# Mutating a minibinder against a DUF3572 domain-containing protein

The target is a DUF3572 domain-containing protein from unclassified Rhodospirillaceae.

Target sequence: MPFLHLPTKTQRDEAETLALNIASFLFSEDERLATFLGTTGIDGSDLKRTLATTDVQIGILEYLLSREDFLLEFCELNNIDPEYPKTAATILSGERPNW

Starting binder sequence: SKELMRRLKEILEDLRGRAGDNESLKKLAESLLEILDKNPDASETPLRAMKAVIEVLAEKVGEHEAEQAAKNN

This is the structural model for those sequences.
């Protein structure tokens, strides 16, 4: 369905759970986790609080999009359209396709 | 590390059940269980990071439950 209006609660919830699922993929291995934290600058000492924030969730989505190898692996493992993480980032940022 | 892994899986199984009809929360809990199952030798640092994700999921499940209880009253 084309995105013509403000995201619905369902769309935002799905985008948020996608970001958390991606976080778990990135966090499941020491090297991926360390590289993620080092690249994004996200504070690893208070992950619970930061993961709940929209800014960090957007950052997770954008990090995955910057790592094509991880993007394709994650999307294949989860049977997700590789275009959806970009859409999810837009949904969480509040940006809409506008004129 | 083995004890933390087992505890996290128990929490996720509980959260999956408590997610009820919320498919997004249920699928997230299932995805997290799958990640833990595929990484049985995960070291302490990844497990603590996963715990943080699970705690956020737990908060969202609790919010869902509160919303459902309010609708039934």
């Amino acid at each position: 369905m084309p995105f013509l209006h403000l995201p619905t609660k369902t769309q935002r919830d799905e985008a948020e759970t996608l970001a958390l699922n991606i976080a778990s993929f990135l966090f499941s291995e020491d090297e991926r986790l360390a590289t993620f934290l080092g690249t994004t600058g996200i504070d690893g000492s208070d992950l619970k609080r930061t993961l709940a924030t929209t800014d960090v969730q957007i950052g997770i989505l954008e990090y995955l999009l910057s790592r094509e190898d991880f993007l394709l692996e994650f999307c294949e493992l989860n049977n997700i359209d590789p275009e959806y993480p970009k859409t999810a980032a837009t949904i969480l940022s509040g940006e809409r396709p506008n004129w | 590390s083995k004890e933390l892994m087992r505890r996290l899986k128990e929490i996720l199984e509980d959260l999956r059940g408590r997610a009820g009809d919320n498919e997004s929360l249920k699928k997230l809990a299932e995805s997290l269980l799958e990640i833990l199952d595929k990484n049985p030798d995960a070291s302490e640092t990844p497990l603590r990071a996963m715990k943080a994700v699970i705690e956020v999921l737990a908060e969202k499940v609790g919010e869902h439950e509160a919303e459902q209880a309010a609708k039934n009253n």

All structures and judgments of binding that follow are predicted by computation, and none is measured.

Mutant 1. The T45E/P46A variant's predicted affinity for the target rises above that of the starting design. In binder helix 3, A46 keeps the proline's contact with target S28 but leaves target D30, while E45 brings a negative charge close to that same aspartate. These contacts do not explain the gain, and neither mutation can be credited alone. Both are carried forward, and this mutant becomes the current lead.

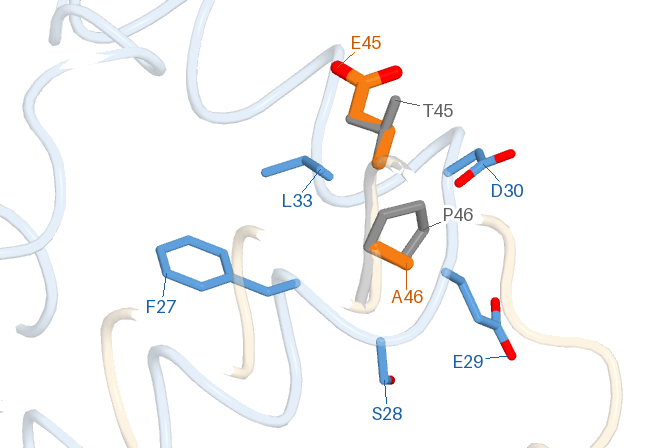
T45E and P46A near target S28, D30 and L33, with old side chains in gray, new ones in orange and target residues in blue. Only one of the repeated predictions is pictured each time, with dashes for its possible hydrogen bonds; the text counts only contacts that most of the models share.

Mutant 2. With A49S and K60E, the modelled complex seems more loosely bound than the current lead. In helix 3, S49 still sits against target F27 and L33, but now presents a hydroxyl to these nonpolar groups. At binder position 60, a salt bridge to target E16 gives way to a pairing of like charges. Either mismatch could account for the loss, and neither mutation is kept.

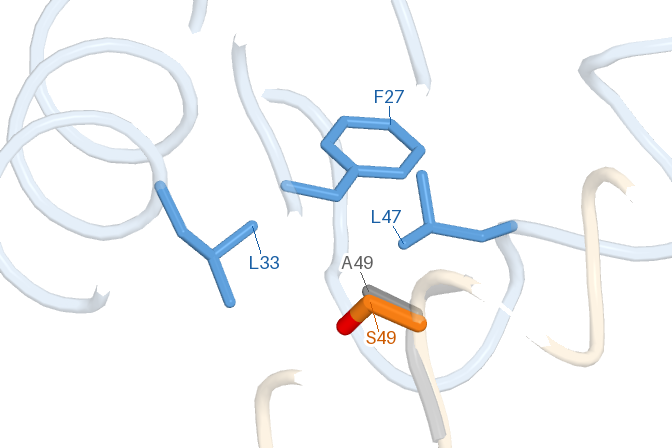
A49S beside target F27, L33 and L47.

Mutant 3. Incorporating S24P and V56A is expected to reduce affinity sharply. Binder P24 lies against target D13, E14 and T17, making more contact than the serine did, but proline lacks an amide hydrogen and may disturb helix 2. In helix 3, A56 still meets target L20, L51 and A52, though it probably fills that hydrophobic patch less well than valine. Both mutations are discarded.

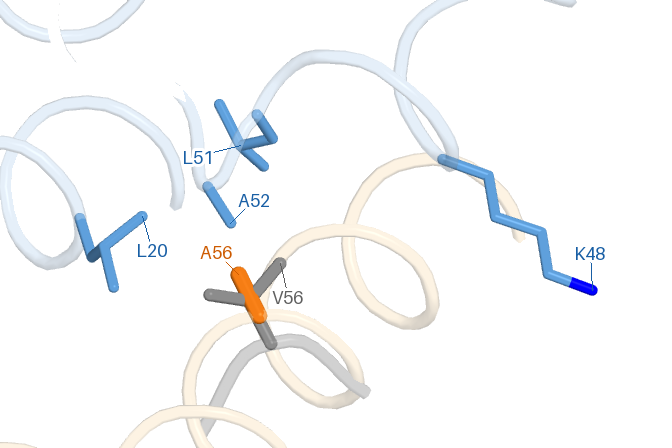
V56A among target L20, L51 and A52.

Mutant 4. The S31Q/V56W variant's computed affinity falls far below that of the current lead. In helix 2, Q31 forms hydrogen bonds to target N21 and N78, which the serine only brushed. Binder W56 retains target L20 and A52 but exchanges L51 for E16, and binder A46 comes away from target S28. The indole may be too bulky for the valine's place, although the glutamine cannot be cleared of blame.

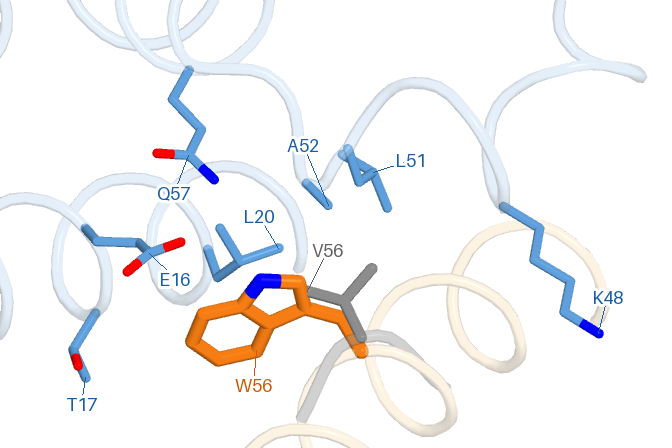
V56W with target E16, L20, L51 and A52.

Mutant 5. With S24T and L28F, the predicted complex seems much more loosely bound. Both mutations lie in helix 2. T24 settles against target T17, and F28 meets the same target residues as the leucine: T17, L20 and N21. Farther off, binder E59 gains packing against target K48, while binder V56 loses target A52. One reading is that the larger, rigid ring shifts how the helices sit on the target. The current lead stands.

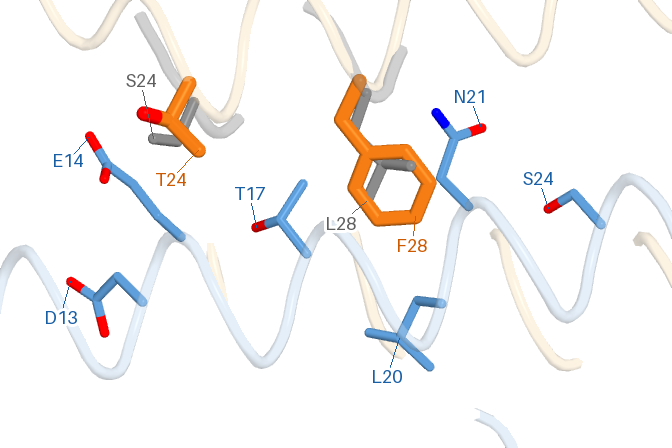
S24T and L28F facing target E14, T17, L20 and N21.

Mutant 6. Incorporating E55M and K60L is predicted to leave affinity about the same. In helix 3, M55 rests against target K48 as the glutamate did. Binder L60 still touches target E16, but gives up the salt bridge and the contact with target L20. That bridge therefore appears dispensable, which suggests that mutant 2 suffers from charge repulsion or from its serine. With no gain, the pair is not adopted.

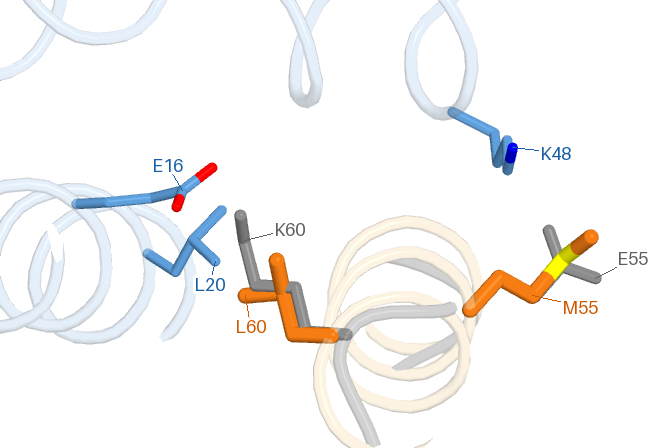
E55M and K60L near target E16, L20 and K48.

Mutant 7. The L28E/V53I variant's predicted affinity decreases greatly. Binder E28 stays against target T17, L20 and N21 and adds a hydrogen bond to target S24. In helix 3, I53 extends the valine's contacts with target L20 and F27 to A23 and S24. Despite these additions, placing a carboxylate against a target leucine probably costs more in lost hydration than the new bond repays. Neither mutation is retained.

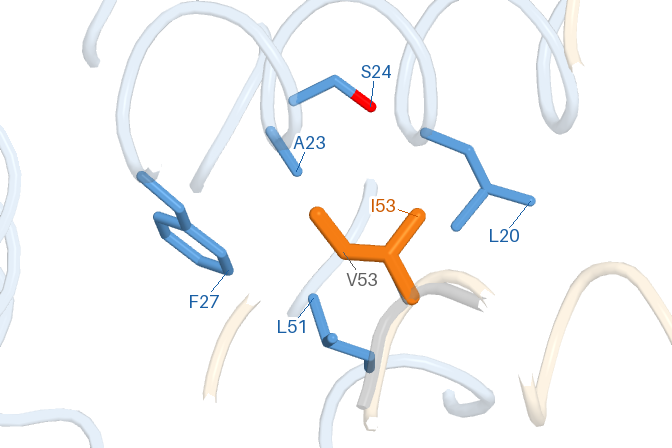
V53I against target L20, A23, S24 and F27.

Mutant 8. With S24T and L32I, the modelled complex seems more tightly bound. In helix 2, T24 packs against target E14 and T17, which the serine scarcely reached, while I32, like the leucine before it, only grazes target S24. Binder S31 gains a hydrogen bond to target N21, and binder M50 and V53 pick up target S28 and A23, respectively. Either mutation might improve how the binder is seated, and the threonine's presence here points to L28F as the liability in mutant 5. Both join T45E and P46A in the current lead.

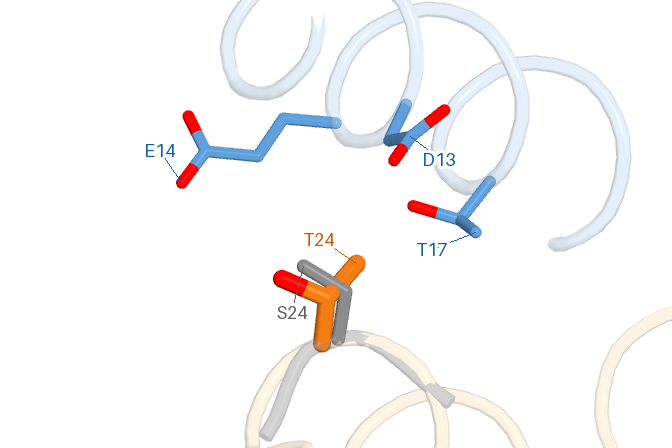
S24T beside target D13, E14 and T17.

Mutant 9. Incorporating S31R and E55D is not expected to alter affinity appreciably. Of the serine's hydrogen bonds to target N21 and N78, binder R31 keeps the one to N78 and also leans on that residue. Binder D55 is shorter than glutamate but still presents an acidic side chain to target K48. Both positions seem to accept these polar replacements, and the current lead is unchanged.

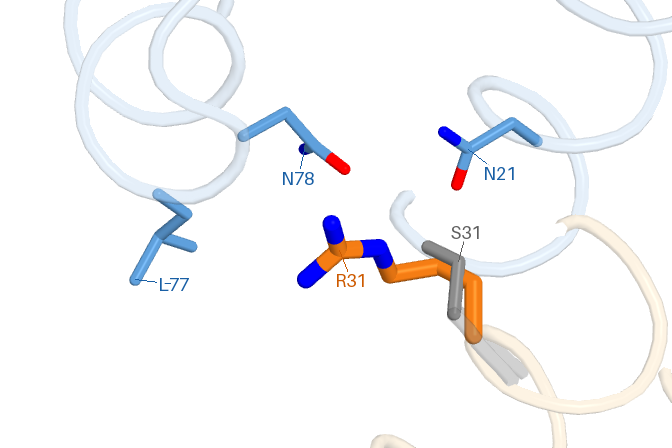
S31R near target N21, L77 and N78.

Mutant 10. The E45L/A52D variant's predicted affinity is roughly maintained. Binder L45 keeps the contact with target L33 and removes the like charge near target D30, with no evident benefit. Further along helix 3, D52 lies against target L47 and K48 as the alanine did, and the lysine's positive charge may help accommodate it. Neither mutation is carried forward.

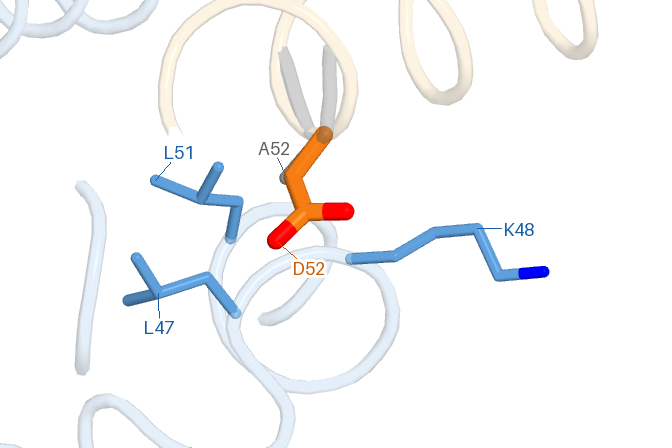
A52D beside target L47, K48 and L51.

Mutant 11. With S31R and A46V, the computed complex seems about as tightly bound as the current lead. Binder R31 again keeps a hydrogen bond to target N78 and loses the one to N21. Binder V46 reaches beyond target S28 to E29 and D30, but a nonpolar side chain probably gains little from touching acidic ones. The pair is set aside.

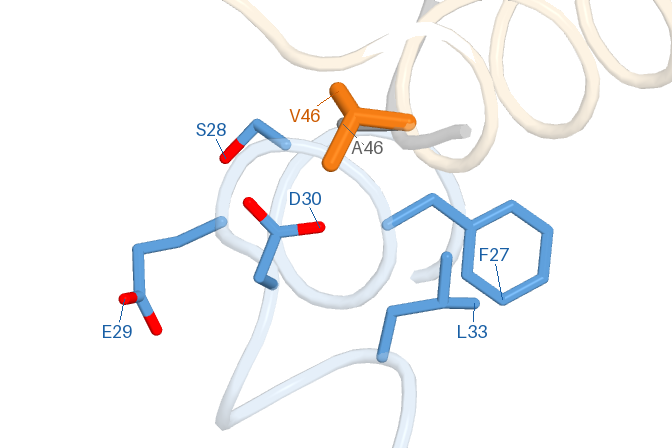
A46V next to target S28, E29 and D30.

Mutant 12. Incorporating M50Q and V53I has little effect on predicted affinity. In helix 3, the methionine lay across target S24, F27 and S28, whereas Q50 concentrates on target S24, with hydrogen bonds that include its backbone. Binder I53 keeps target A23 and F27 and gains target S24, but loses L20 and L51. Gains and losses may cancel, and the current lead stays. Tolerance of isoleucine here implicates L28E in mutant 7.

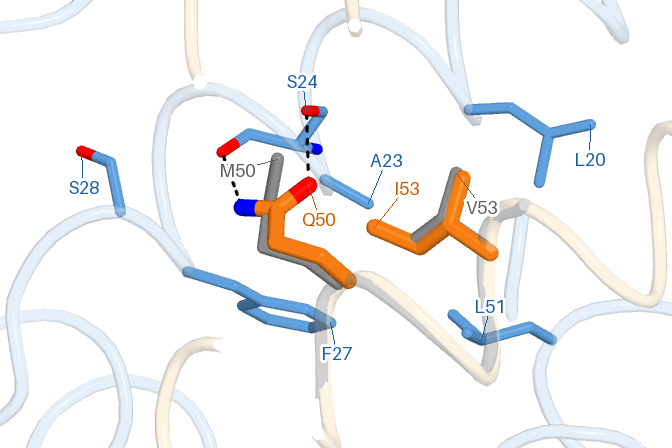
M50Q and V53I facing target A23, S24, F27 and S28.

Mutant 13. The L28D/E45Q variant's computed affinity drops steeply. Binder D28 holds on to target T17 but no longer reaches L20 or N21, and binder S31 loses its hydrogen bond to target N21. Binder Q45 preserves the contact with target L33. Since position 45 has already accepted a neutral residue, the likelier cause is the short, charged aspartate in place of a well-fitted leucine. The mutant is rejected.

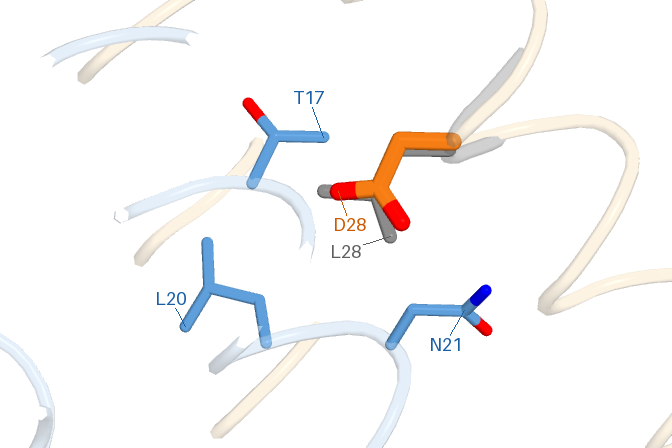
L28D opposite target T17, L20 and N21.

Mutant 14. With A46V and E55D, the modelled complex seems no more or less tightly bound. Binder V46 once more adds target E29 and D30 to its contact with S28, while binder M50 slips off target S28. Binder D55 remains against target K48. Each mutation has now been neutral with two different partners, which suggests that neither matters much, and neither is kept.

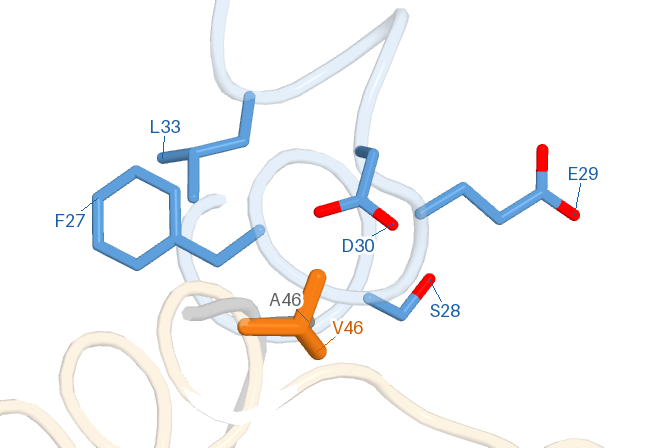
A46V with target F27, S28, E29, D30 and L33.

Mutant 15. Incorporating S31A and K38P is predicted to reduce affinity severely. Binder A31 has no hydroxyl, so the hydrogen bonds to target N21 and N78 disappear. Binder P38 loses only a glancing contact with target L77, but puts a proline into helix 2. The N21 bond has been lost before without penalty, so loss of the N78 bond or distortion of the helix is the more plausible explanation. The two cannot be separated, and both mutations are dropped.

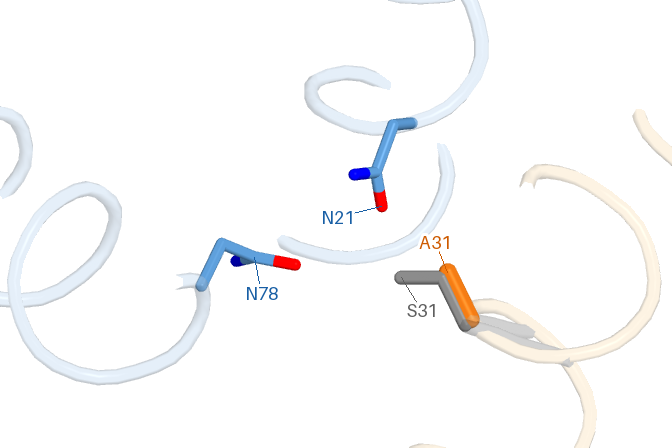
S31A near target N21 and N78.

Mutant 16. The A52K/E67N variant's expected affinity is far lower than that of the current lead. Binder K52 keeps the contacts with target L47 and K48 and donates a hydrogen bond to the backbone of target G44, but binder V56 loses target A52. Late in helix 3, N67 gives up only a faint contact with target K9. Because aspartate is tolerated at binder position 52, a long, positive side chain beside target K48 is the probable fault.

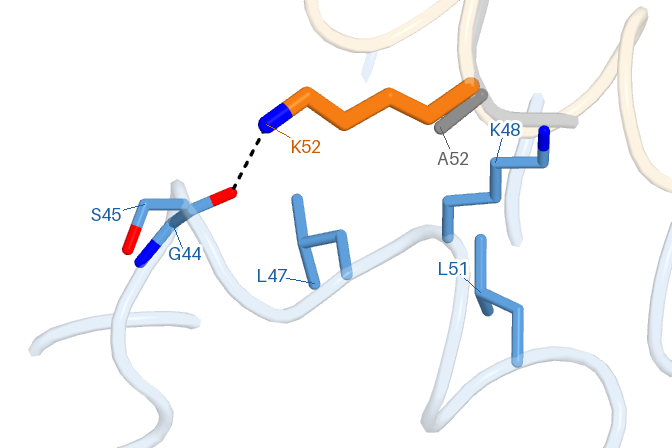
A52K alongside target G44, L47 and K48.

Mutant 17. With I35V and E67A, the predicted complex seems about as tightly bound as before. In helix 2, the smaller V35 only skims target S24 and S28, where isoleucine rested on S24. Binder A67 makes no lasting contact with the target. Removing that glutamate at no apparent cost supports A52K as the source of the loss in mutant 16. The current lead is retained.

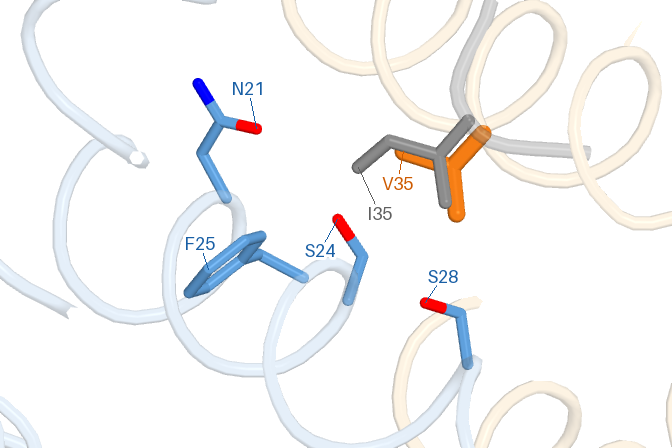
I35V near target S24, F25 and S28.

Mutant 18. Incorporating M50V and E67D is expected to leave affinity essentially unchanged. Binder V50 keeps target F27 and S28 but loses target S24, which binder I32 and V53 now pack against, perhaps in compensation. Binder D67, like the other replacements at that position, has no persistent target contact. Neither mutation is adopted.

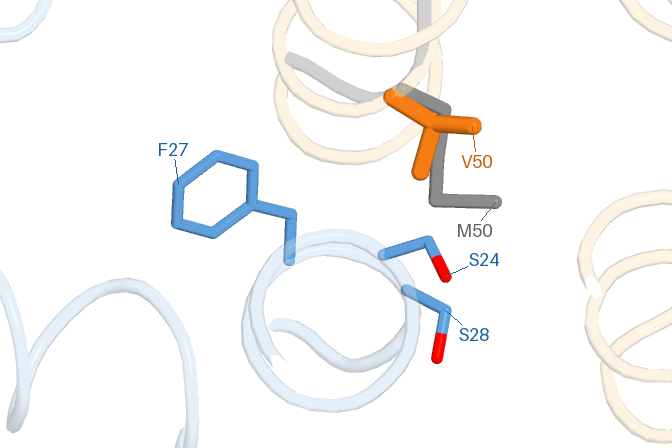
M50V beside target S24, F27 and S28.

Mutant 19. The A42M/K60M variant's predicted affinity stays close to that of the current lead. From the loop before helix 3, M42 packs against target S28, which the alanine hardly reached, but binder A46 loses that residue and binder M50 loses target F27. Binder M60 touches target E16 without the salt bridge or the L20 contact, again suggesting that the lysine is replaceable. The pair is not kept.

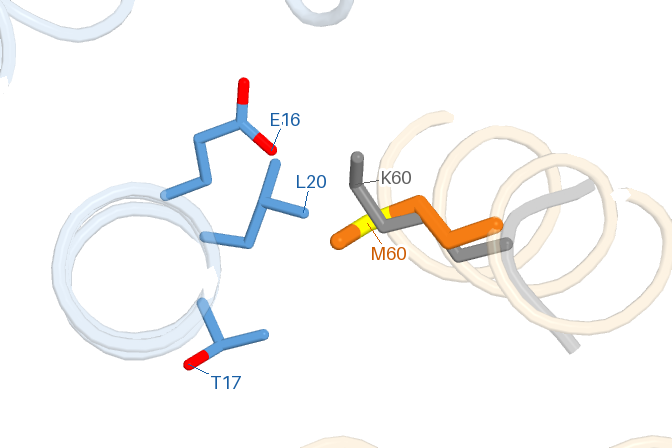
K60M near target E16, T17 and L20.

The best design overall is mutant 8, which carries S24T, L32I, T45E and P46A. It is predicted to bind more tightly than the starting design, and its interface is modelled with confidence.

Final binder sequence: SKELMRRLKEILEDLRGRAGDNETLKKLAESILEILDKNPDASEEALRAMKAVIEVLAEKVGEHEAEQAAKNN

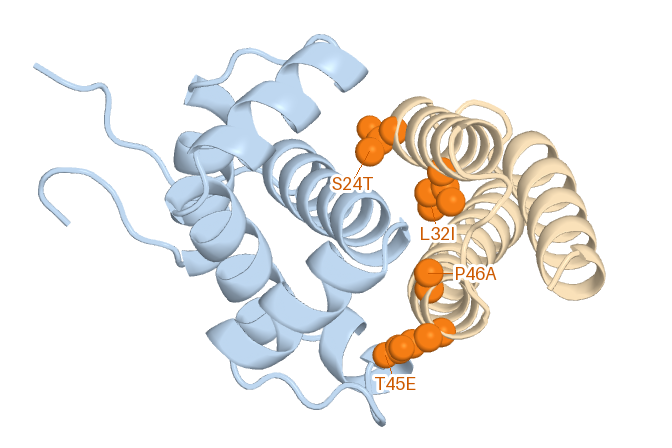
The whole final complex, with the target in pale blue, the binder in pale orange and the side chains that differ from the start as orange spheres.

The predictions favor a binder whose helices 2 and 3 cover the target's hydrophobic surface with nonpolar side chains of moderate size. The clearest preference is for leucine at binder position 28, against target T17, L20 and N21, since every mutant with an acidic or aromatic residue there fares much worse. Valine is favored at position 56, against target L20, L51 and A52, where both alanine and tryptophan accompany large losses. Around target F27, the models favor alanine at binder position 49 and accept valine or isoleucine at 53, and methionine, valine or glutamine at 50.

Around this core, the predicted gains come from binder T24 with I32 and from E45 with A46, although 45 also accepts leucine and 46 valine. Serine or arginine at 31 preserves a hydrogen bond to target N78, while positions 35, 42, 55 and 67 appear permissive. Because all mutations come in pairs, these assignments remain inferences. With that caution, the predictions argue against proline in helix 2 and against two pairings of like charges: lysine at binder position 52 beside target K48, and glutamate at 60 beside target E16.